# Fitting a helical minibinder to a grass UspA domain

## The site

A surface that mixes greasy side chains with polar groups poses a double problem: a binder must cover the former while replacing the hydrogen bonds that the latter make with water. This site, on a UspA domain-containing protein from the grasses (Poaceae), combines a helix rich in aromatic rings with strands that offer both aliphatic side chains and polar backbone. Every structure and binding verdict here comes from computation rather than experiment.

Target sequence: MDLATVPRPASEKVHLAVGDDAKQCWLTLRWALHFIPPQMLLVLVHIHRPTTPTVLGASVAASKLTEDHVRAHRISEKNVIEKNLKECLQMYKVQADILIIDKDDVVVGLGEVVKDQKVTTLVMGVKRRKHGWKSKTADALEKQADCLCNILYLHEGILVASSPSR

Starting minibinder, 72 residues: MSFWRRRARRIRREFNREFPRFISSPADYILYELFERAFDRILNIDENDPEYRDAFELLLKQYKYFRRRRRR

Predicted starting complex, target first:
């Protein structure tokens, strides 16, 4: 989904999966600025696990009021996340679209984005392991990912592995 | 000035010479395209631009990682 600008073919987009960590977001954006051609559209993808509004003091008096409260809470959370991502983009002078998906499971959420947005290139973070670079999210996503999706794995702002697996 | 550009050109030549040894998956061709574009970009940045040093340091770090990763 192109959020605000000129529509582009899917093959001219690079999707960057970012989490809550501002340092990871910065390192991912920095890498993309230097390695992704400027004519390509960057799309920041954040899979947000919705929180419950127990801190907000939701009443147990009515279930319909609770549902409206939950929906309003989710909208508020998305607005805060979007604002933070926009500030990050402005700070580092990066132009990108933002896609925030509410999902309890990051793997399911990213899989849905890859399918629904016809993602061809996904950049995501990985952590160091004894014998290479792995993450539970990356492993599960590769098993679910379309064979046309290239996944680029960054660690501390450096491309360390890649996968199209068939 | 000319030192940094010559060094970038040397690294580009070394990368192109060794790239066939890096190929292990289709994603490696995407990496080739990314490196070539990064080299083109850095060779056109004004050497006095603060972004030049940042871009060169990242490119060098990225190249050194892949060189060590792909050694025989």
């Amino acid at each position: 989904m192109d959020l605000a600008t000129v529509p582009r073919p899917a093959s001219e987009k690079v999707h960057l999966a970012v989490g809550d960590d501002a340092k990871q977001c910065w390192l991912t954006l920095r890498w993309a600025l230097h390695f992704i051609p400027p004519q390509m559209l960057l799309v920041l993808v954040h899979i947000h696990r919705p929180t419950t509004p127990t801190v907000l003091g939701a009443s147990v008096a009515a279930s319909k009021l609770t549902e409206d409260h939950v929906r309003a809470h989710r909208i508020s959370e998305k607005n805060v996340i979007e604002k933070n991502l926009k500030e990050c983009l402005q700070m580092y002078k990066v132009q990108a679209d933002i896609l925030i998906i509410d999902k309890d499971d990051v793997v399911v959420g990213l899989g849905e984005v890859v399918k629904d947005q016809k993602v061809t290139t996904l950049v995501m973070g990985v952590k160091r392991r004894k014998h290479g670079w792995k993450s539970k999210t990356a492993d599960a996503l590769e098993k679910q990912a379309d064979c046309l999706c290239n996944i680029l794995y960054l660690h501390e702002g450096i491309l360390v592995a890649s996968s199209p697996s068939r | 000035m000319s030192f940094w550009r010559r060094r970038a050109r040397r690294i580009r030549r070394e990368f192109n010479r060794e790239f066939p040894r890096f190929i292990s998956s289709p994603a490696d061709y995407i990496l080739y395209e990314l490196f070539e574009r990064a080299f083109d970009r850095i060779l056109n940045i004004d050497e006095n631009d603060p972004e030049y040093r940042d871009a060169f340091e990242l490119l060098l770090k990225q190249y050194k990682y892949f060189r060590r990763r792909r050694r025989r």

The binder meets the target with its helices 2 and 3. Each mutant is built on the best design so far, the incumbent, and judged against it.

## Helix 3 across the target's helix and strands

The first mutant changes I to Q at position 30, F to W at 35, D to L at 54 and Y to M at 65. Binder I30 rests on target N150, and binder F35 on the target's own F35. Binder D54 forms a salt bridge with target R30 and a hydrogen bond with H34, while Y65 hydrogen-bonds to target W133 and the V160 backbone and lies against W133, I158 and V160. Against the incumbent, this mutant loses heavily on predicted affinity. No reliable pose emerges. The lost polar partners may matter, but no single mutation can be blamed.

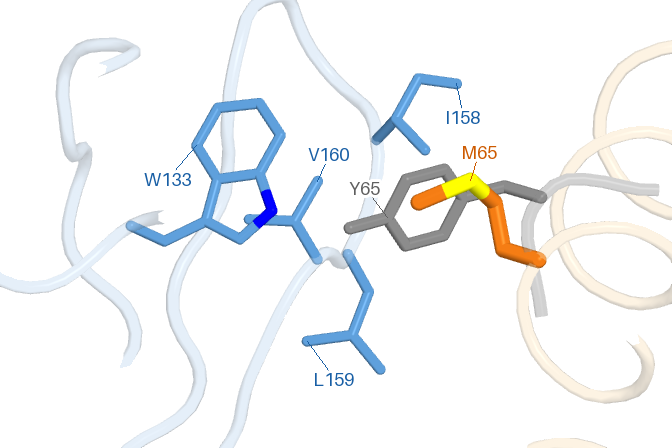
Y to M at position 65 beside target W133, I158, L159 and V160, with the old side chain gray, the new one orange and the target's residues blue. Here and below, any dashes link polar atoms that lie close in one sampled model; the discussion ignores those that don't recur across predictions.

Next comes Q to L at position 62. The glutamine hydrogen-bonds to target W31 and the L159 backbone, and contacts target F35, I158 and L159. The mutation greatly hurts modelled binding, leaving no dependable pose. Leucine's side chain cannot form hydrogen bonds, so it probably leaves polar groups unsatisfied amid the greasy ones.

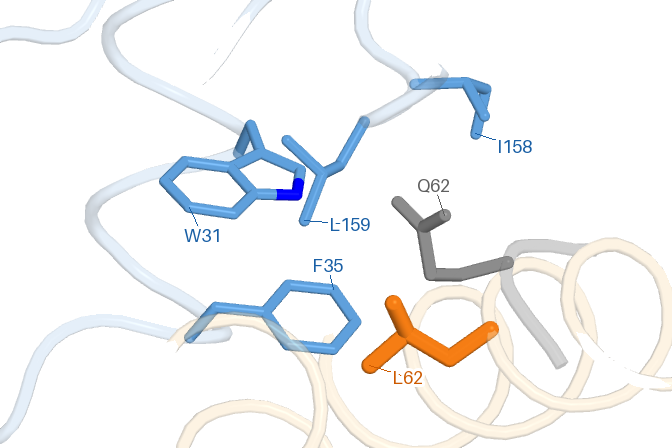
Q to L at position 62, laid onto the earlier pose, with target W31, F35, I158 and L159.

Another mutant changes the same residue, Q to N at position 62. With asparagine in place, the binder is predicted to match the incumbent, which stays. The shorter amide keeps the bonds to target W31 and the L159 backbone, suggesting that polarity matters more than length. The pose shifts: binder Y29 reaches target V6 and Y65 reaches L159 and A161, but the D54 salt bridge and the bond from Y65 to target W133 disappear.

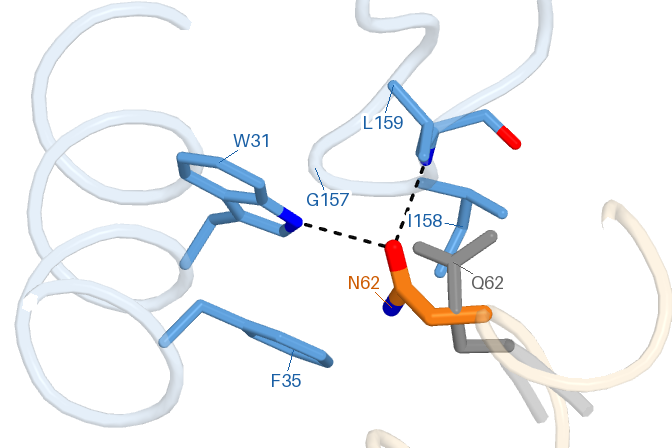
Q to N at position 62, with target W31, F35, G157, I158 and L159.

Now consider A to G at position 55, where the alanine rests on target H34. The computed outcome is a more stable complex, and this mutant becomes the incumbent. G55 only grazes H34, while binder L31 gains contact with target L159. Glycine usually destabilizes a helix, but removing the methyl group may let this one settle better against the target.

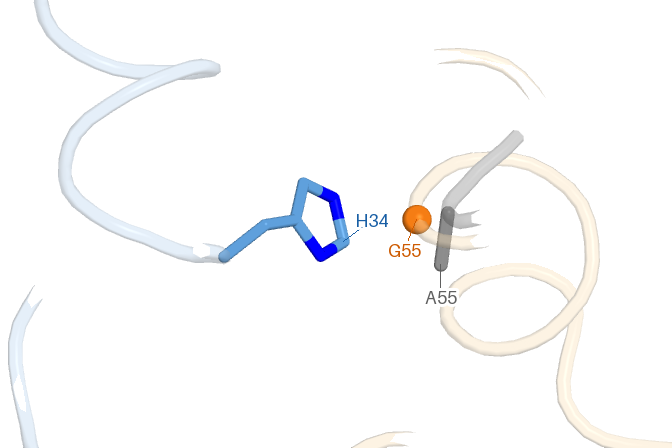
A to G at position 55, beside target H34.

## Helix 2 and the neighboring face of helix 3

The next mutation is P to A at position 26, which has no consistent target contact in the incumbent. In the model, it likely leaves complex formation unaffected, and proline stays. Alanine finds no partner either, which probably explains the indifference.

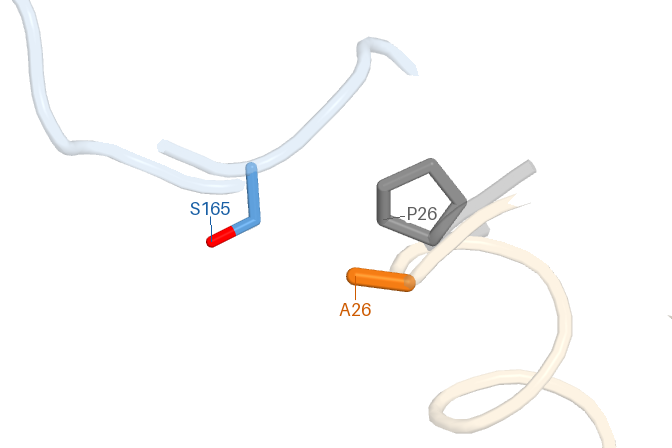
P to A at position 26 near target S165, with the old binder laid onto the new pose.

L to Y at position 34 replaces a leucine lying against target W31 and F35. Predicted engagement is essentially unchanged, so leucine remains. Tyrosine keeps those contacts and adds target I36, P37 and L152, and binder D28 gains a hydrogen bond to target S162. There seems to be room for a ring, but more contact need not mean a better design.

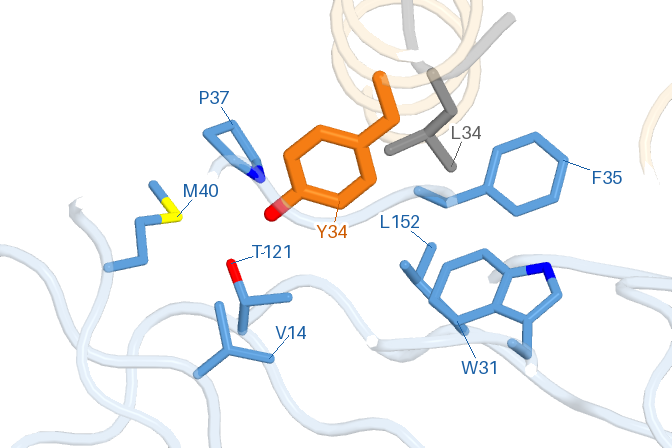
L to Y at position 34, among target residues including W31, F35, P37 and L152.

Three mutations now arrive together: A to E at position 27, Q to N at 62 and F to W at 66. Binder A27 brushes target S162, Q62 holds the L159 backbone amid target F35, I158 and L159, and F66 has no lasting contact. Against the incumbent, this mutant wins on predicted affinity, and all three are carried forward. N62 bonds to the backbone of target G157 as well as L159, E27 skims S165, and W66 has no regular partner. Binder R37 gains target P38, and E51 gains H34. The added backbone bond may help, but N62 alone tied earlier, so the credit stays with the group.

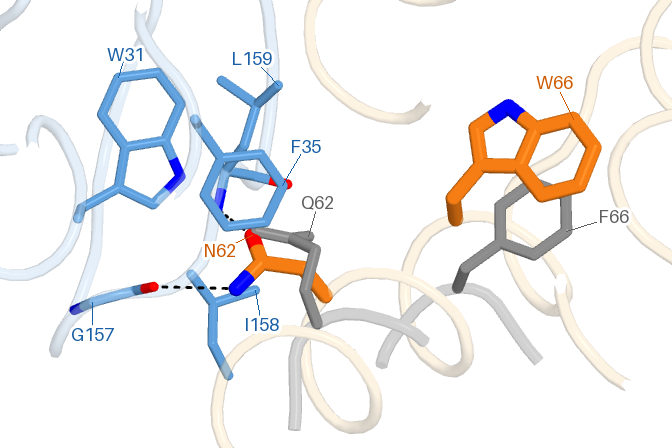
Q to N at position 62 and F to W at 66, with target W31, F35, G157, I158 and L159.

## Around the target's W133 and N150

The following mutant changes I to Q at position 30, F to V at 39 and Y to V at 65. Binder I30 contacts target N150, F39 makes no persistent contact, and Y65 bonds to target W133 while covering W133, I158 and V160. The combination badly hurts computed binding, and no trustworthy pose results. Valine lacks tyrosine's reach and hydroxyl, though shrinking F39 might also disturb the binder's own packing.

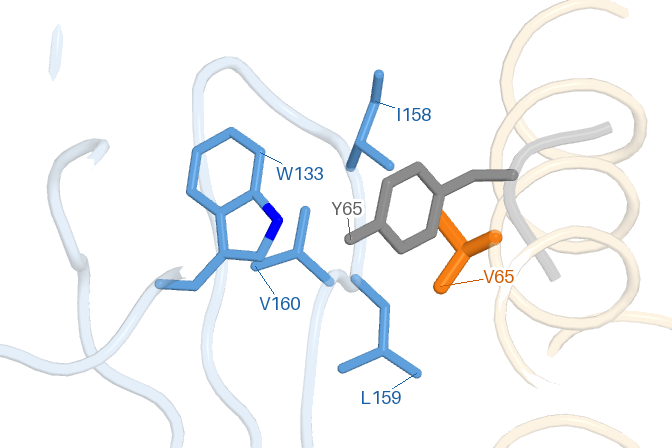
Y to V at position 65, laid onto the earlier pose, with target W133, I158, L159 and V160.

A related mutant combines D to E at position 28, I to Q at 30, R to Q at 37 and Y to V at 65. Binder D28 has no stable contact, R37 lies on target P37 and P38, and I30 and Y65 sit as just described. With these in place, the binder is predicted to underperform the incumbent. Q30 bonds to target T121 and N150, and E28 stays unengaged. However, V65 loses target W133, Q37 loses P38, and N62 loses the G157 backbone. These losses plausibly outweigh the new bonds.

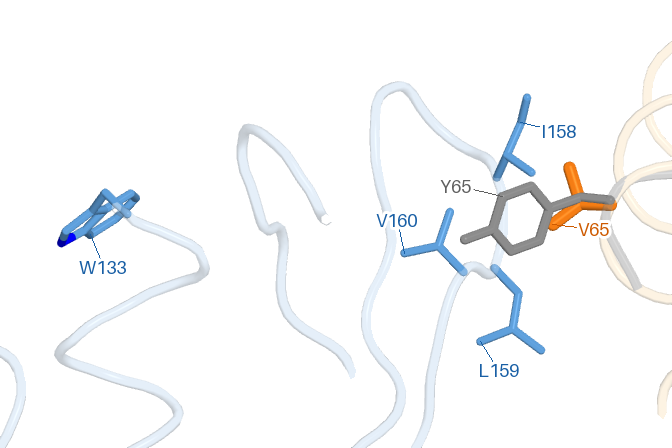
Y to V at position 65, with target W133, I158, L159 and V160.

## Along the target's helix, from R30 to the proline loop

Here the mutations are I to A at position 30, E to L at 51, D to N at 54 and L to Q at 59. The old residues meet target N150, H34, R30 and F35, respectively. The modelled complex is severely destabilized, with no credible pose. Neutralizing D54 removes the charge that pairs with target R30, and Q59 puts a polar group where leucine covered a ring. Either could contribute.

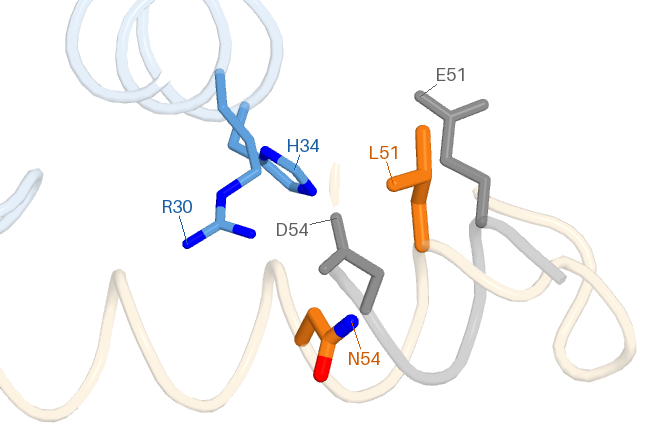
E to L at position 51 and D to N at 54, with target R30 and H34.

Next are E to R at position 27, R to M at 41, E to K at 51 and Y to Q at 65. Binder E27 skims target S165, R41 contacts L33 and bonds to H34, E51 lies on H34, and Y65 holds the W133 patch. The model strongly disfavors this complex and gives no convincing pose. Two charge reversals, a lost hydrogen-bond donor and a lost ring leave the cause unresolved.

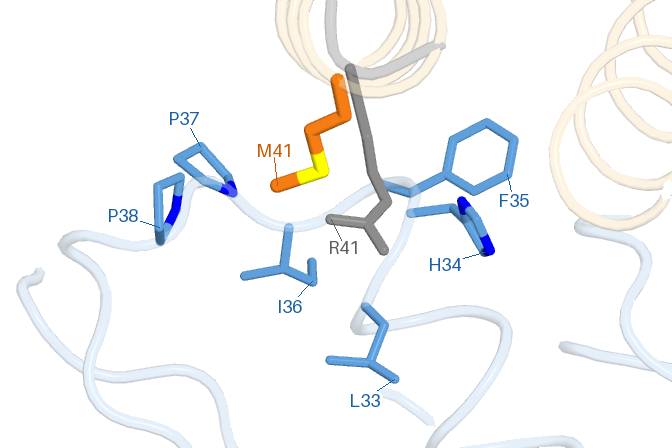
R to M at position 41, laid onto the earlier pose, with target L33 through P38.

Another mutant carries P to E at position 26, I to Q at 30 and R to L at 37. Binder P26 is unengaged, I30 meets target N150, and R37 spans P37 and P38. The result is a loss in predicted engagement. Neither E26 nor Q30 holds a partner, and L37 retains only target P37. Binder R41 gains a bond to the target I36 backbone, but E51 leaves H34. The thinner coverage may account for the decline.

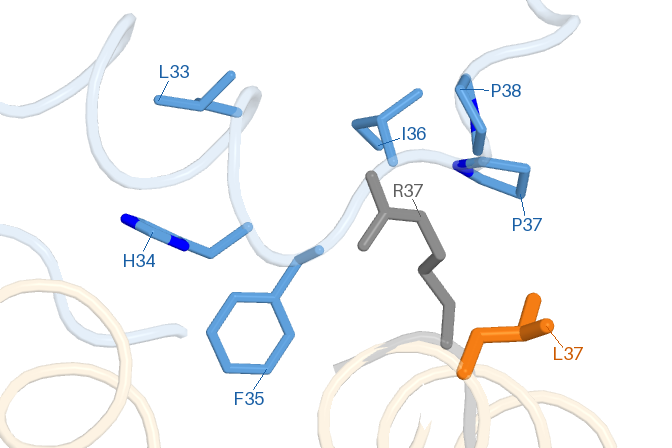
R to L at position 37, with target L33 through P38.

## The strand contacts and the edges of the interface

The next set is I to Q at position 30, L to A at 31, L to A at 43 and Y to F at 63. Binder I30 contacts target N150 and L31 contacts L159, while L43 and Y63 have no regular target partner. Against the incumbent, the mutant wins on computed affinity, and all four mutations are kept.

The pose shifts, and Q30 now bonds to target N150 and S162 while lying against L152 and P164. Binder E27 bonds to the target S162 backbone, and P26 meets P164. A31 hardly reaches target L159, and A43 and F63 remain unengaged. Binder L34, R37 and R41 give up packing against target W31, P38 and H34, respectively. Since Q30 also appears in losing mutants, its value seems to depend on context. Perhaps the smaller A31 lets the helix reposition it.

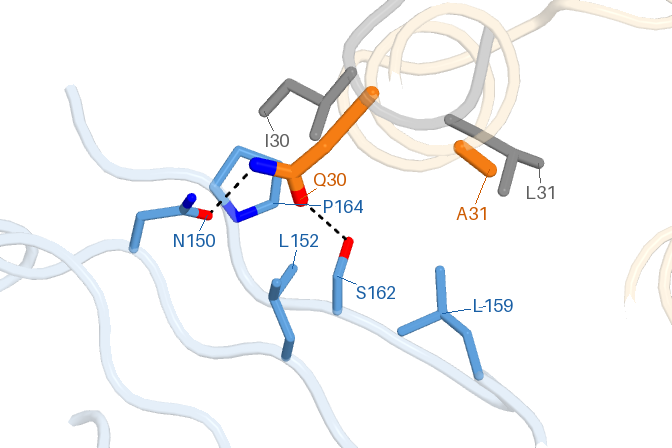
I to Q at position 30 and L to A at 31, with target N150, L152, L159, S162 and P164 and the old binder laid onto the new pose.

E to L at position 51 is now tested alone, where the glutamate just brushes target H34. The mutation helps predicted binding and joins the incumbent. Leucine touches H34 just as lightly, although binder L58 gains target W31, so the local contacts do not explain the gain. A mutation from a losing combination can evidently help in another setting.

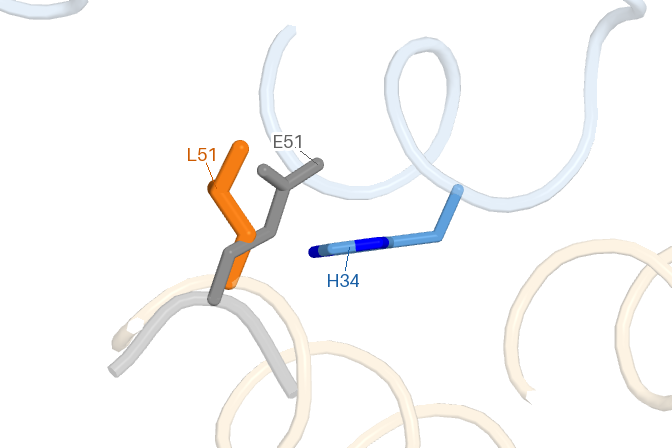
E to L at position 51, beside target H34.

The following mutant changes E to R at position 14, F to L at 19 and L to I at 59. The first two lie in helix 1 without sustained target contact, and L59 rests on target F35. With these in place, the binder is expected to fall far short of the incumbent. None of the new residues holds the target. The pose shifts, separating binder Q30 from target P164 and binder F35 from L159. Binder K61 also leaves the like-charged target R30, to no evident benefit. Isoleucine's branching may fit poorly, or the helix 1 changes may alter the fold.

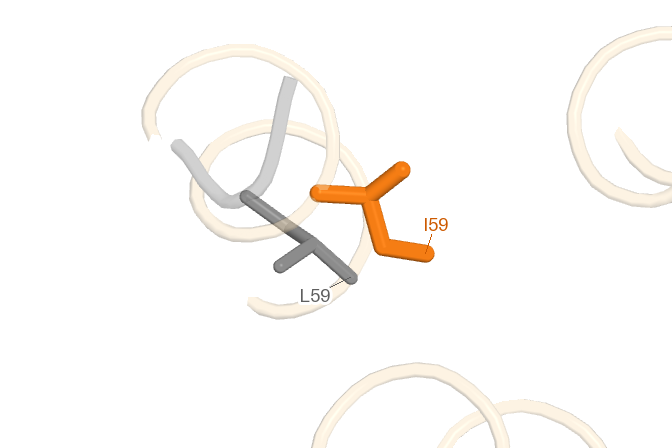
L to I at position 59, with the old binder laid onto the new pose and no target residue close enough to draw.

Now take E to T at position 27, Q to F at 30, L to H at 34 and R to I at 69. Binder E27 bonds to the target S162 backbone, Q30 bonds to N150 and S162, L34 rests on L152, and R69 grazes V160. The computed complex is greatly destabilized. T27 bonds to the target S163 backbone instead, and I69 still only grazes V160. Binder F30 contacts target T121, N150 and L152 without hydrogen bonds, while binder H34 trades L152 for the target F35 backbone. Binder P26 loses target P164, and binder F35 loses L159. Swapping polar and greasy character at positions 30 and 34 probably mismatches both, though neither is tested alone.

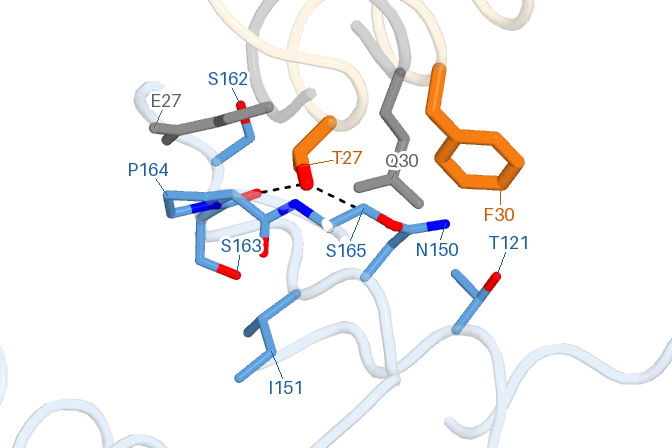
E to T at position 27 and Q to F at 30, with target residues including N150, S162, S163 and P164 and the old binder laid onto the new pose.

## What this target wants

The best design is the incumbent that acquired leucine at position 51. It also carries E27, Q30, A31, A43, G55, N62, F63 and W66. It is predicted to bind far better than the start, with a confidently modelled interface.

Final sequence: MSFWRRRARRIRREFNREFPRFISSPEDYQAYELFERAFDRIANIDENDPLYRDGFELLLKNFKYWRRRRRR

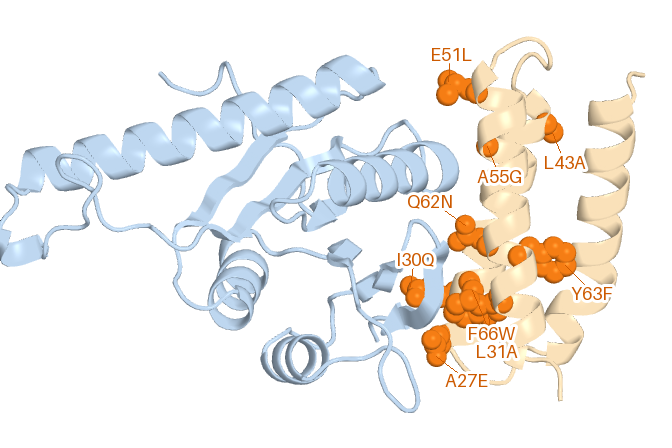
The final complex, with the target pale blue, the binder pale orange and side chains that differ from the start as orange spheres.

The predictions favor a greasy center with well-placed polar partners. Binder F35, A38, L58 and L59 surround target F35, L34 covers L152, and W66 ends up against L159, V160 and A161. Within this packing, position 62 favors an amide, Q or N, that can bond to target W31 and the L159 backbone. Single mutations also support glycine at 55 and leucine at 51, both beside target H34.

Combined mutations give weaker evidence for tyrosine at 65 against target W133, aspartate at 54 opposite R30, and leucine at 59. In the final pose, Q30 and E27 satisfy the target's N150 and S162 region, and R41 bonds to the backbone of target H34 and F35.

The clearest thing to avoid is leucine in place of the amide at 62. Every mutant replacing Y65, D54, L59 or R37 also fares worse in the predictions, although always with other mutations present. Extra bulk that merely adds contacts, as at position 34, earns no predicted gain.